# Fitting a nanobody to a LacI family regulator

How does a protein grip a surface where greasy side chains lie among charged groups and loop backbone? Hydrocarbon favors burial, while polar atoms give up water reluctantly unless they find new partners. That is the problem posed by this site on a LacI family transcriptional regulator from Arthrobacter nitrophenolicus.

Target sequence: MPAVLADPAPALNAVLAHLARQGHTKVAYARSTAPLGWNSRTETRAVEDAAGRNMEVTLLGPFLPTVESGFAATAEVLRTTAAACVASSTVLALGMLERCKQMGLSVPGQLSLIGCEDNMGATFCSPSLTTLSTPLEEVGLAAARMVTAMVGGSAGAGLRVVVPTALTLRASTAA

Starting nanobody, the binder: EVQLVESGGGLVQAGGSLRLSCVASGIDLSLYAMAWYRQPPGNERDWVATIRGDRPNYADSVKGRFTVSRDNAKNTLYLQMNSLEPEDTATYYCWDLREDIWGQGTLVTVSS

Structure prediction before any mutation:
Amino acid sequence: MPAVLADPAPALNAVLAHLARQGHTKVAYARSTAPLGWNSRTETRAVEDAAGRNMEVTLLGPFLPTVESGFAATAEVLRTTAAACVASSTVLALGMLERCKQMGLSVPGQLSLIGCEDNMGATFCSPSLTTLSTPLEEVGLAAARMVTAMVGGSAGAGLRVVVPTALTLRASTAA
Amino acid sequence: EVQLVESGGGLVQAGGSLRLSCVASGIDLSLYAMAWYRQPPGNERDWVATIRGDRPNYADSVKGRFTVSRDNAKNTLYLQMNSLEPEDTATYYCWDLREDIWGQGTLVTVSS
């Protein structure tokens, strides 16, 4: 079955570079049991590669992509010295935001939070959530190219199209 | 065992100052996020301040009047309370966010 796959590296590189410019040397990565693309061996390798020699990344989880699991993920981040956390599911990050409010932890002041997969929840939460996602236009173009290749007879069932990911900065990370 | 022991409460006149201490044993305070909460008589516990590393965060009702700080050598969390008002009357608790452990509380009474 042909597929469109996300390449997590560009967005991860961008957010880790942003965090480094803000003075972070330690970042937590809260893995989720969410579907492929943001919870695979490829994702973990991309995080480790993006961190390079300049950043210590602590892998946490995996967690269910639920608000309740965000409470547990917050507790795990607080067991580290990292002041920034990338949650590989935006629902998980939203649960973490809620827990931070309950605990009096300021976001981004005492913990910067990043979610994955951009959705309406990321824009309507407070603070609004910085996200890593695949731009819809790029996905649409990749899908159109796949259909064209299949109609033209040049593509097999094993066709894979990889699209880049992008960072959208919002208020959950420092300016 | 982990224990948190608050002290420094007492009776003080409005406008006065008081410094609360929370001494920790069994954990290293320097590694943890810590908070102060207060429970006014007949009410639920309210968040007062949270410190993580050297970064504090305060409830709006106490900003500019209260200061949270930490002495890592003494393994002690402090709450400096200035310009006290009768509405600050409460039992004050320290809380270890990581272990979800509370102290026994220390009573602060602010008379008008």
């Amino acid at each position: 079955m042909p597929a469109v796959l996300a390449d997590p590296a560009p967005a991860l590189n961008a957010v880790l570079a942003h965090l480094a410019r803000q003075g972070h040397t330690k970042v937590a990565y809260a893995r989720s049991t969410a579907p492929l693309g943001w919870n695979s061996r490829t994702e973990t390798r991309a995080v480790e590669d993006a961190a390079g020699r300049n950043m210590e990344v602590t892998l946490l989880g995996p967690f269910l992509p639920t608000v309740e699991s965000g409470f547990a993920a917050t507790a795990e981040v607080l067991r580290t010295t990292a002041a920034a956390c990338v949650a590989s599911s935006t629902v998980l990050a939203l649960g973490m935001l809620e827990r931070c409010k309950q605990m009096g932890l300021s976001v981004p002041g005492q913990l910067s939070l990043i979610g994955c997969e951009d959705n309406m929840g990321a824009t309507f939460c407070s603070p609004s959530l910085t996200t890593l996602s695949t731009p819809l236009e790029e996905v649409g173009l990749a899908a159109a190219r796949m259909v064209t290749a299949m109609v033209g007879g040049s593509a097999g069932a094993g066709l894979r199209v990889v699209v880049p990911t992008a960072l959208t900065l919002r208020a959950s990370t420092a300016a | 065992e982990v224990q948190l022991v608050e002290s420094g409460g007492g009776l003080v006149q409005a406008g006065g100052s008081l410094r609360l201490s929370c001494v920790a044993s069994g954990i290293d305070l320097s590694l943890y996020a810590m908070a102060w909460y207060r429970q006014p008589p007949g009410n639920e516990r309210d968040w007062v301040a949270t410190i993580r590393g050297d970064r504090p965060n305060y409830a709006d009702s106490v900003k500019g009047r209260f200061t949270v700080s930490r002495d890592n050598a003494k393994n002690t969390l402090y709450l400096q309370m200035n310009s006290l008002e009768p509405e600050d009357t409460a039992t004050y608790y320290c809380w270890d966010l990581r272990e979800d452990i509370w102290g026994q509380g220390t009573l602060v009474t602010v008379s008008s």

Numbering runs sequentially along each chain rather than by an antibody scheme. The site spans target helix residues, including Leu78, Arg79 and Met103, and loop residues, including Thr81, Ala82, Gly104, Leu105 and Gln110.

Nothing here is measured: every structure and outcome is a computed prediction. Each variant makes replacements in the incumbent, the best binder so far, and is compared with it.

## Thr50Asp + Leu97Ile + Arg98Gln

Problem: Is this variant predicted to be affinity-enhancing, affinity-reducing or neutral?

Solution: Strongly affinity-reducing in the prediction, so the starting design stays. Originally, Thr50 in CDR2 hydrogen-bonds to the target's Met103 backbone, while Leu97 and Arg98 in CDR3 rest against target Leu78, Met103 and Arg79. The variant has no reliable pose. A carboxylate may sit badly at 50, but three simultaneous replacements prevent assigning blame.

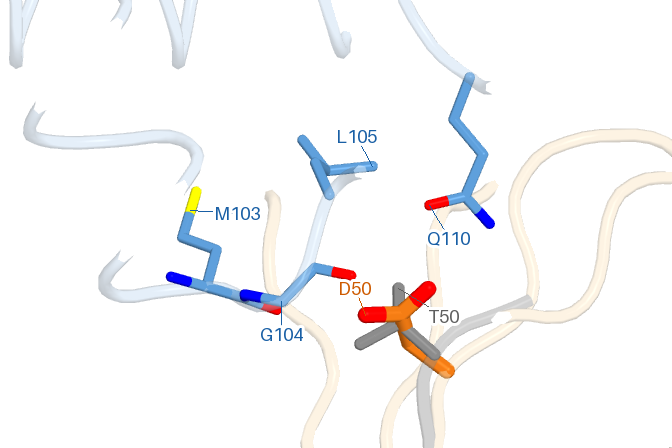
Thr50Asp laid onto the earlier pose by target Met103, Gly104, Leu105 and Gln110, with the old side chain gray, the new one orange and target residues blue. Only one of the repeated predictions is pictured each time, with dashes for its possible hydrogen bonds; the text follows the consensus of the predictions, so the two can differ.

## Ala33Met + Leu97Met

Problem: How would you characterise this pair's impact on the bound state?

Solution: The modelled bound state is destabilised, and both are dropped. In CDR1, Met33 reaches target Leu78 and Leu105, where alanine only grazes Leu78. However, Met97 keeps only target Met103, and binder Thr50 trades its bond to that residue's backbone for one to target Gln110. The new packing apparently fails to repay the disruption.

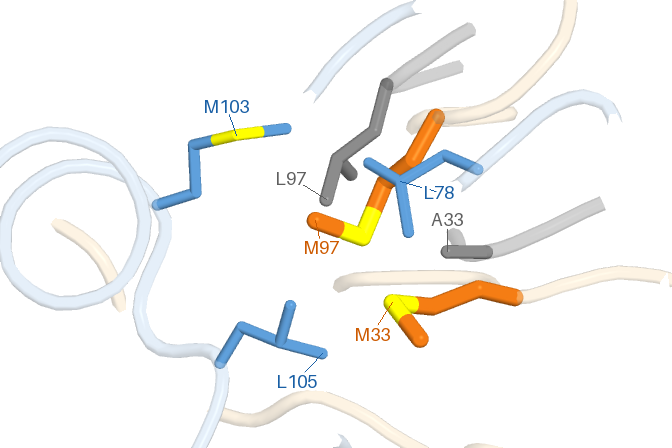
Ala33Met + Leu97Met with target Leu78, Met103 and Leu105.

## Glu99Pro

Problem: Imagine a binder differing from the incumbent only by Glu99Pro. How would its affinity compare?

Solution: Predicted affinity is comparable, and Glu99 stays. This CDR3 residue forms a salt bridge with target Arg79, whereas proline lies against Ala75 and Arg79. The bridge seems dispensable, perhaps because packing compensates.

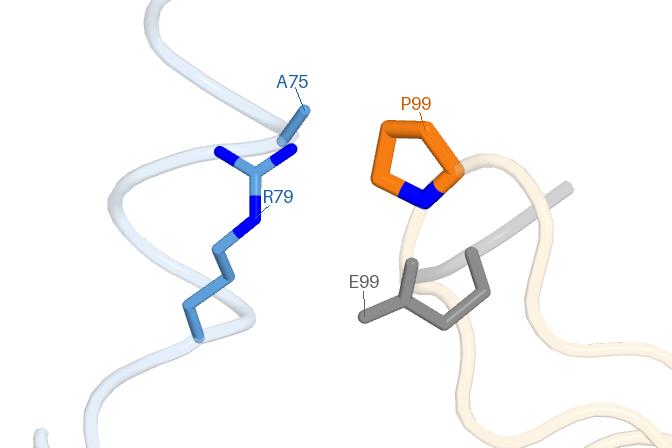
Glu99Pro with target Ala75 and Arg79.

## Arg55Lys + Pro56Tyr

Problem: Does this CDR2 pair make a worse binder than the incumbent?

Solution: No, it is predicted to bind better and becomes the incumbent. Lys55 loses arginine's hydrogen bond to the target's Gly109 backbone, but keeps its own backbone bond to target Gln110 and packs against it. Residue 56 only brushes Gln110 either way. Binder Thr50 and Arg98 gain contacts with target Leu105 and Arg79 respectively, suggesting a better overall seating that neither replacement can claim alone.

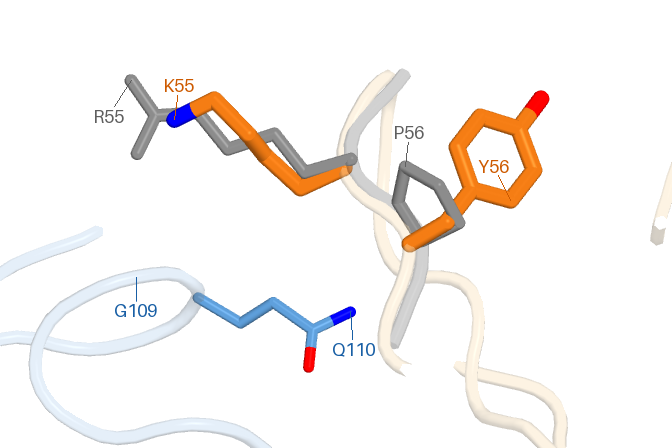
Arg55Lys + Pro56Tyr with target Gly109 and Gln110.

## Asp28Gly

Problem: Would you classify Asp28Gly as affinity-enhancing, affinity-reducing or neutral?

Solution: Affinity-enhancing, by prediction, and it is carried forward. Neither residue at this CDR1 position touches the target consistently, so contacts do not explain the gain. Glycine may let the loop settle differently.

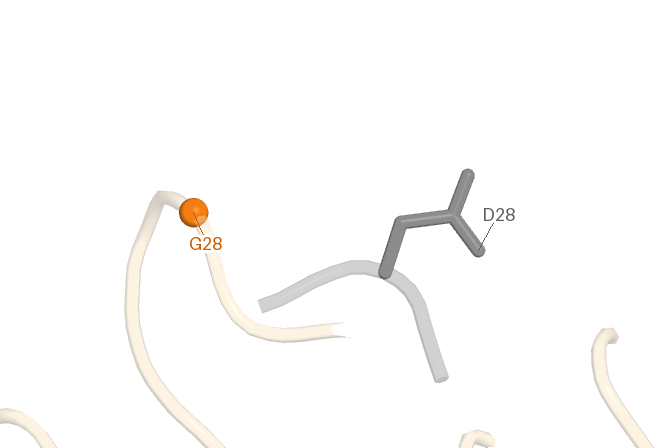
Asp28Gly, with the old binder laid onto the new pose and no target residue close enough to draw.

## Arg52Leu

Problem: What does this CDR2 replacement do to the bound state?

Solution: Its computed stability is essentially unaltered, and Arg52 stays. Arginine hydrogen-bonds to the backbone of target Val77, Thr80, Ala82 and Gln110. Leucine gives these up but still packs against Leu78, Leu105 and Gln110, while binder Tyr32 and Lys55 gain bonds to the target backbone. Packing plus these new bonds may offset the loss.

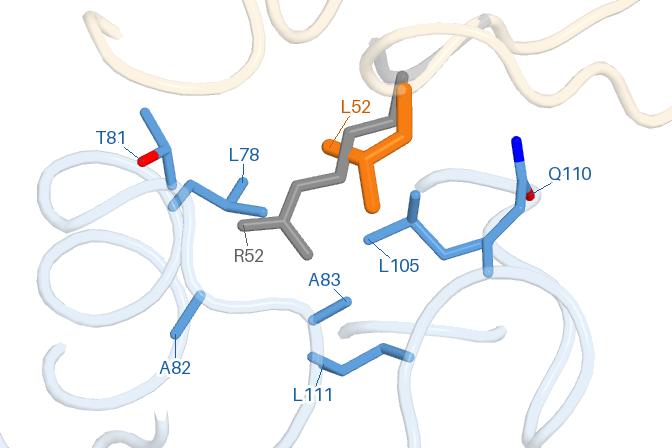
Arg52Leu with target residues including Leu78, Ala82, Leu105 and Gln110.

## Thr50Val + Lys55Arg + Tyr56Trp

Problem: With only these CDR2 replacements, how would affinity compare with the incumbent's?

Solution: Expected affinity is roughly unchanged, and none is kept. Valine resembles threonine in shape but lacks its hydroxyl, losing the bonds to the backbone of target Met103 and Gly104 while staying against Gly104. Arg55 regains the target's Gly109 backbone, and Trp56 remains peripheral. In this combination, the hydroxyl appears expendable.

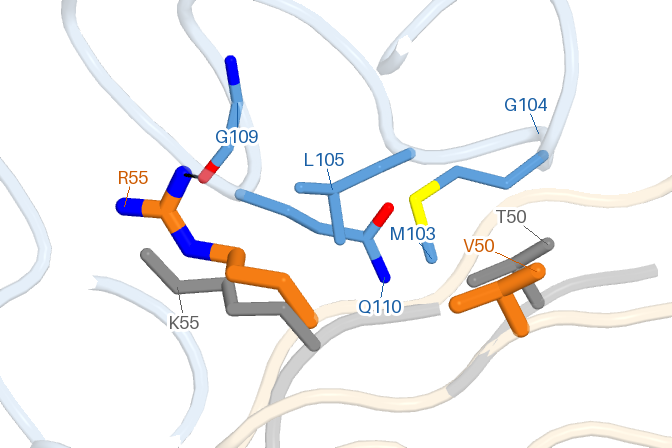
Thr50Val + Lys55Arg with target Met103, Gly104, Leu105, Gly109 and Gln110.

## Tyr32Asp + Ala33Gly

Problem: Is binding worse after these CDR1 replacements?

Solution: No, predicted binding is about the same, and the incumbent stands. Tyr32 leans on target Thr81 and Ala33 skims target Leu78, whereas neither new residue makes a lasting contact. This edge of the interface probably contributes little here.

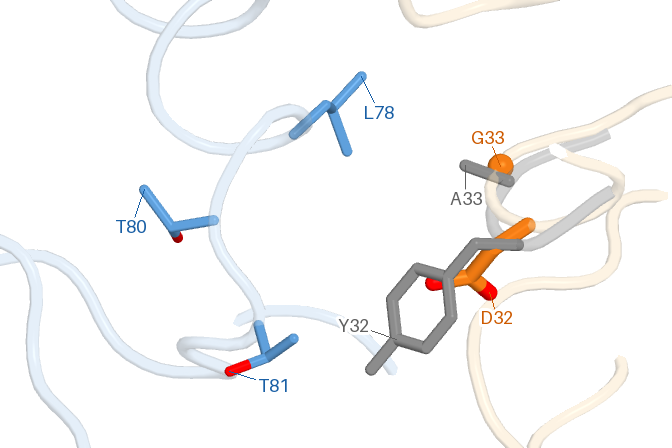
Tyr32Asp + Ala33Gly with target Leu78, Thr80 and Thr81.

## Asn57Lys

Problem: Is this CDR2 replacement affinity-enhancing, affinity-reducing or neutral?

Solution: It is predicted to be sharply affinity-reducing, so Asn57 stays. Asparagine hydrogen-bonds to the target's Gly104 backbone and touches Ser106. Lysine keeps only the Ser106 contact, and binder Thr50 loses its backbone bond to target Gln110. A short amide probably holds the loops together at a spacing that long, charged lysine cannot match.

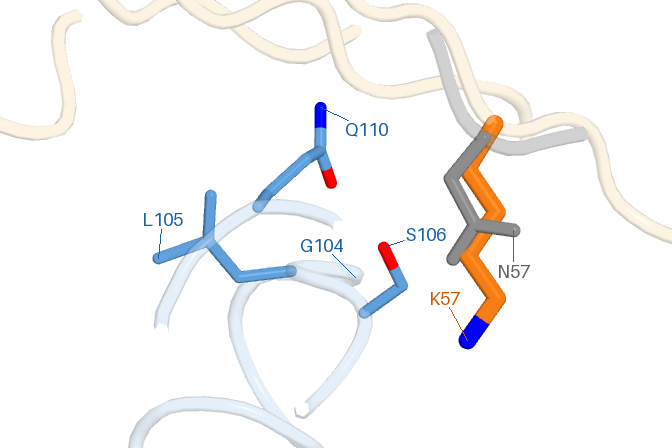
Asn57Lys with target Gly104, Leu105, Ser106 and Gln110.

## Arg52Met + Lys55His

Problem: How does the bound state respond to this pair?

Solution: It is destabilised in the model, and the pair is discarded. Met52 retains arginine's packing and adds target Ala83, but forfeits its bonds to the target backbone. His55 keeps lysine's contacts, while binder Asn57 slips off target Ser106. Leucine loses the same bonds at 52 without penalty, so their loss alone is an incomplete explanation.

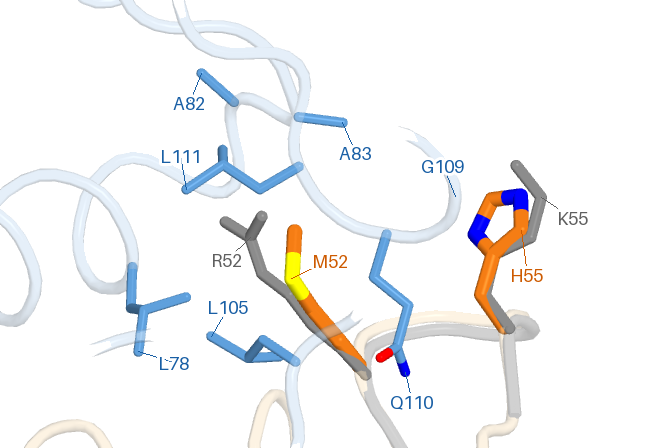
Arg52Met + Lys55His with target residues including Leu78, Ala83, Leu105 and Gln110.

## Leu29Ala + Arg52Tyr + Tyr56Pro

Problem: Picture the incumbent with just these replacements. Where would its affinity stand?

Solution: Predicted affinity is higher, making this the new incumbent. Tyr52 packs against target Leu78, Thr81, Ala82 and Leu105 and hydrogen-bonds to the Ala82 backbone. Binder Lys55 picks up the target's Gly109 backbone. Residue 29 in CDR1 has no steady contact before or after, and 56 stays marginal. A ring tipped with a hydroxyl plausibly suits this partly greasy, partly polar patch, though its contribution is not isolated.

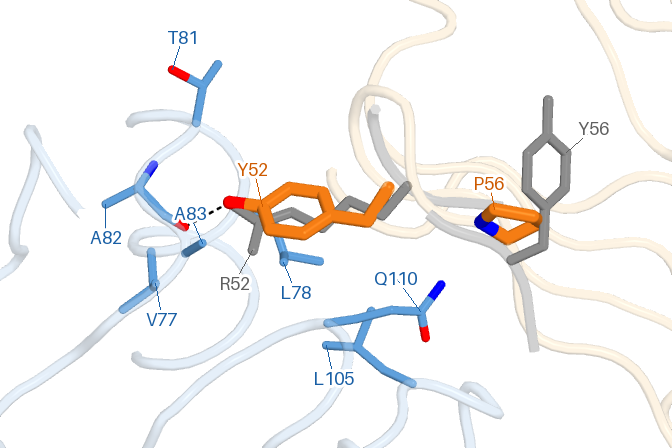
Arg52Tyr + Tyr56Pro with target residues including Leu78, Thr81, Ala82 and Leu105.

## Tyr52Ile + Lys55Arg

Problem: Does this variant bind worse than the incumbent?

Solution: Yes, it is predicted to bind worse, so Tyr52 and Lys55 remain. Ile52 touches only target Leu105 and Gln110, abandoning Leu78, Thr81 and Ala82. Arg55 lacks lysine's bond to the target's Gly109 backbone. The shorter reach of isoleucine is a likely cause, but either replacement could contribute.

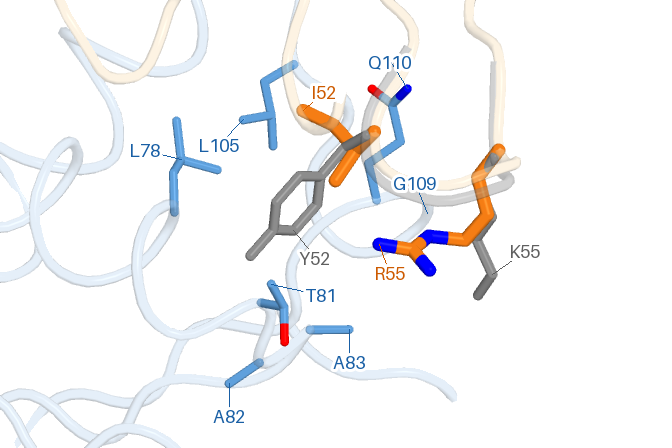
Tyr52Ile + Lys55Arg with target residues including Leu78, Ala82, Leu105 and Gly109.

## Thr50Asp

Problem: On its own, is Thr50Asp affinity-enhancing, affinity-reducing or neutral?

Solution: Severely affinity-reducing in the prediction, and Thr50 stays. Threonine bonds to the backbone of target Met103 and Gly104 and nestles against Gly104 and Leu105. With aspartate, no dependable pose emerges. Since valine is tolerated in combination, the likely trouble is burying a negative charge near backbone carbonyls. This replacement could also account for the first variant's result.

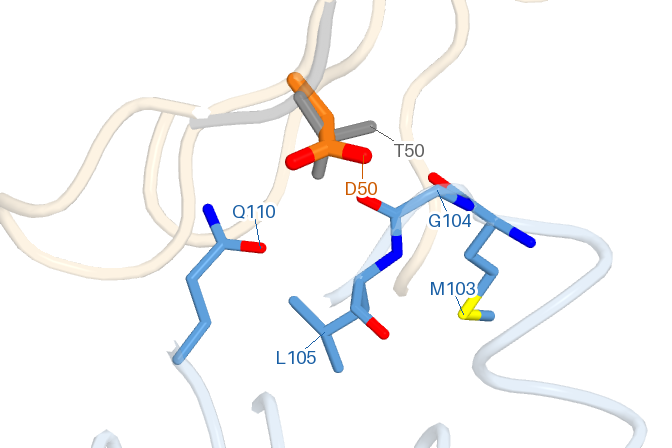
Thr50Asp laid onto the earlier pose by target Met103, Gly104, Leu105 and Gln110.

## Tyr32Arg + Pro56Met

Problem: How would you describe this pair's effect on the bound state?

Solution: The modelled bound state is about as stable as before, and neither is adopted. Arg32 preserves the packing against target Thr81 and adds a bond to its backbone. Met56, like proline, hardly reaches target Gln110. The extra bond may gain little because water can serve equally well.

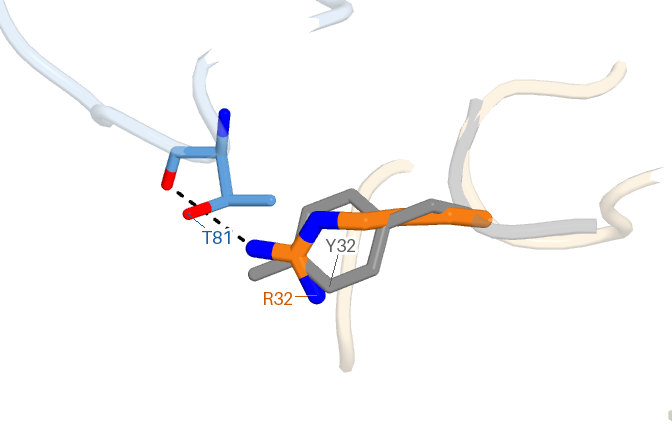
Tyr32Arg with target Thr81.

## Tyr32Phe

Problem: If the binder differs only by Tyr32Phe, how does its affinity compare?

Solution: Computed affinity is comparable, and Tyr32 stays. Both rings rest on target Thr81, so the hydroxyl appears to add little.

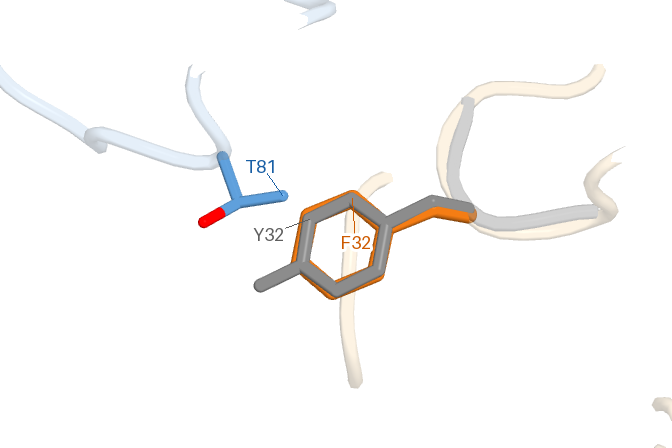
Tyr32Phe with target Thr81.

## What this target wants

The best design carries Asp28Gly + Leu29Ala + Arg52Tyr + Arg55Lys, with Pro56 restored. It is predicted to bind far better than the start, through a confidently modelled interface.

Final sequence: EVQLVESGGGLVQAGGSLRLSCVASGIGASLYAMAWYRQPPGNERDWVATIYGDKPNYADSVKGRFTVSRDNAKNTLYLQMNSLEPEDTATYYCWDLREDIWGQGTLVTVSS

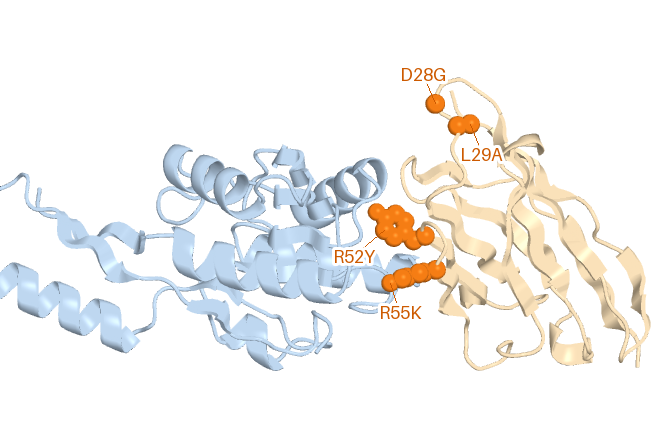
The final complex, with the target pale blue, the binder pale orange and side chains that differ from the start as orange spheres.

The predictions favor a CDR2 fitted closely to the target's loops. Binder position 50 suits a small, uncharged side chain such as threonine, and 57 suits asparagine bonded to the target's Gly104 backbone. At 52, the best design uses tyrosine to span target Leu78 and Leu105 while bonding to Ala82. Lys55 engages target Gly109 and Gln110.

Around this core, binder Trp95 and Leu97 cover target Met103, framework Tyr37 and Trp47 meet target Gln102 and Gly104, and binder Glu99 and Asp100 pair with target Arg79 and Arg99. Most of these are never varied alone, and Glu99 appears replaceable. Glycine is favored at binder position 28, while 32 and 56 look permissive.

Above all, the predictions argue against aspartate at 50 and lysine at 57. They also disfavor methionines at 33 and 97 together, and methionine or isoleucine at 52 in the pairings tried.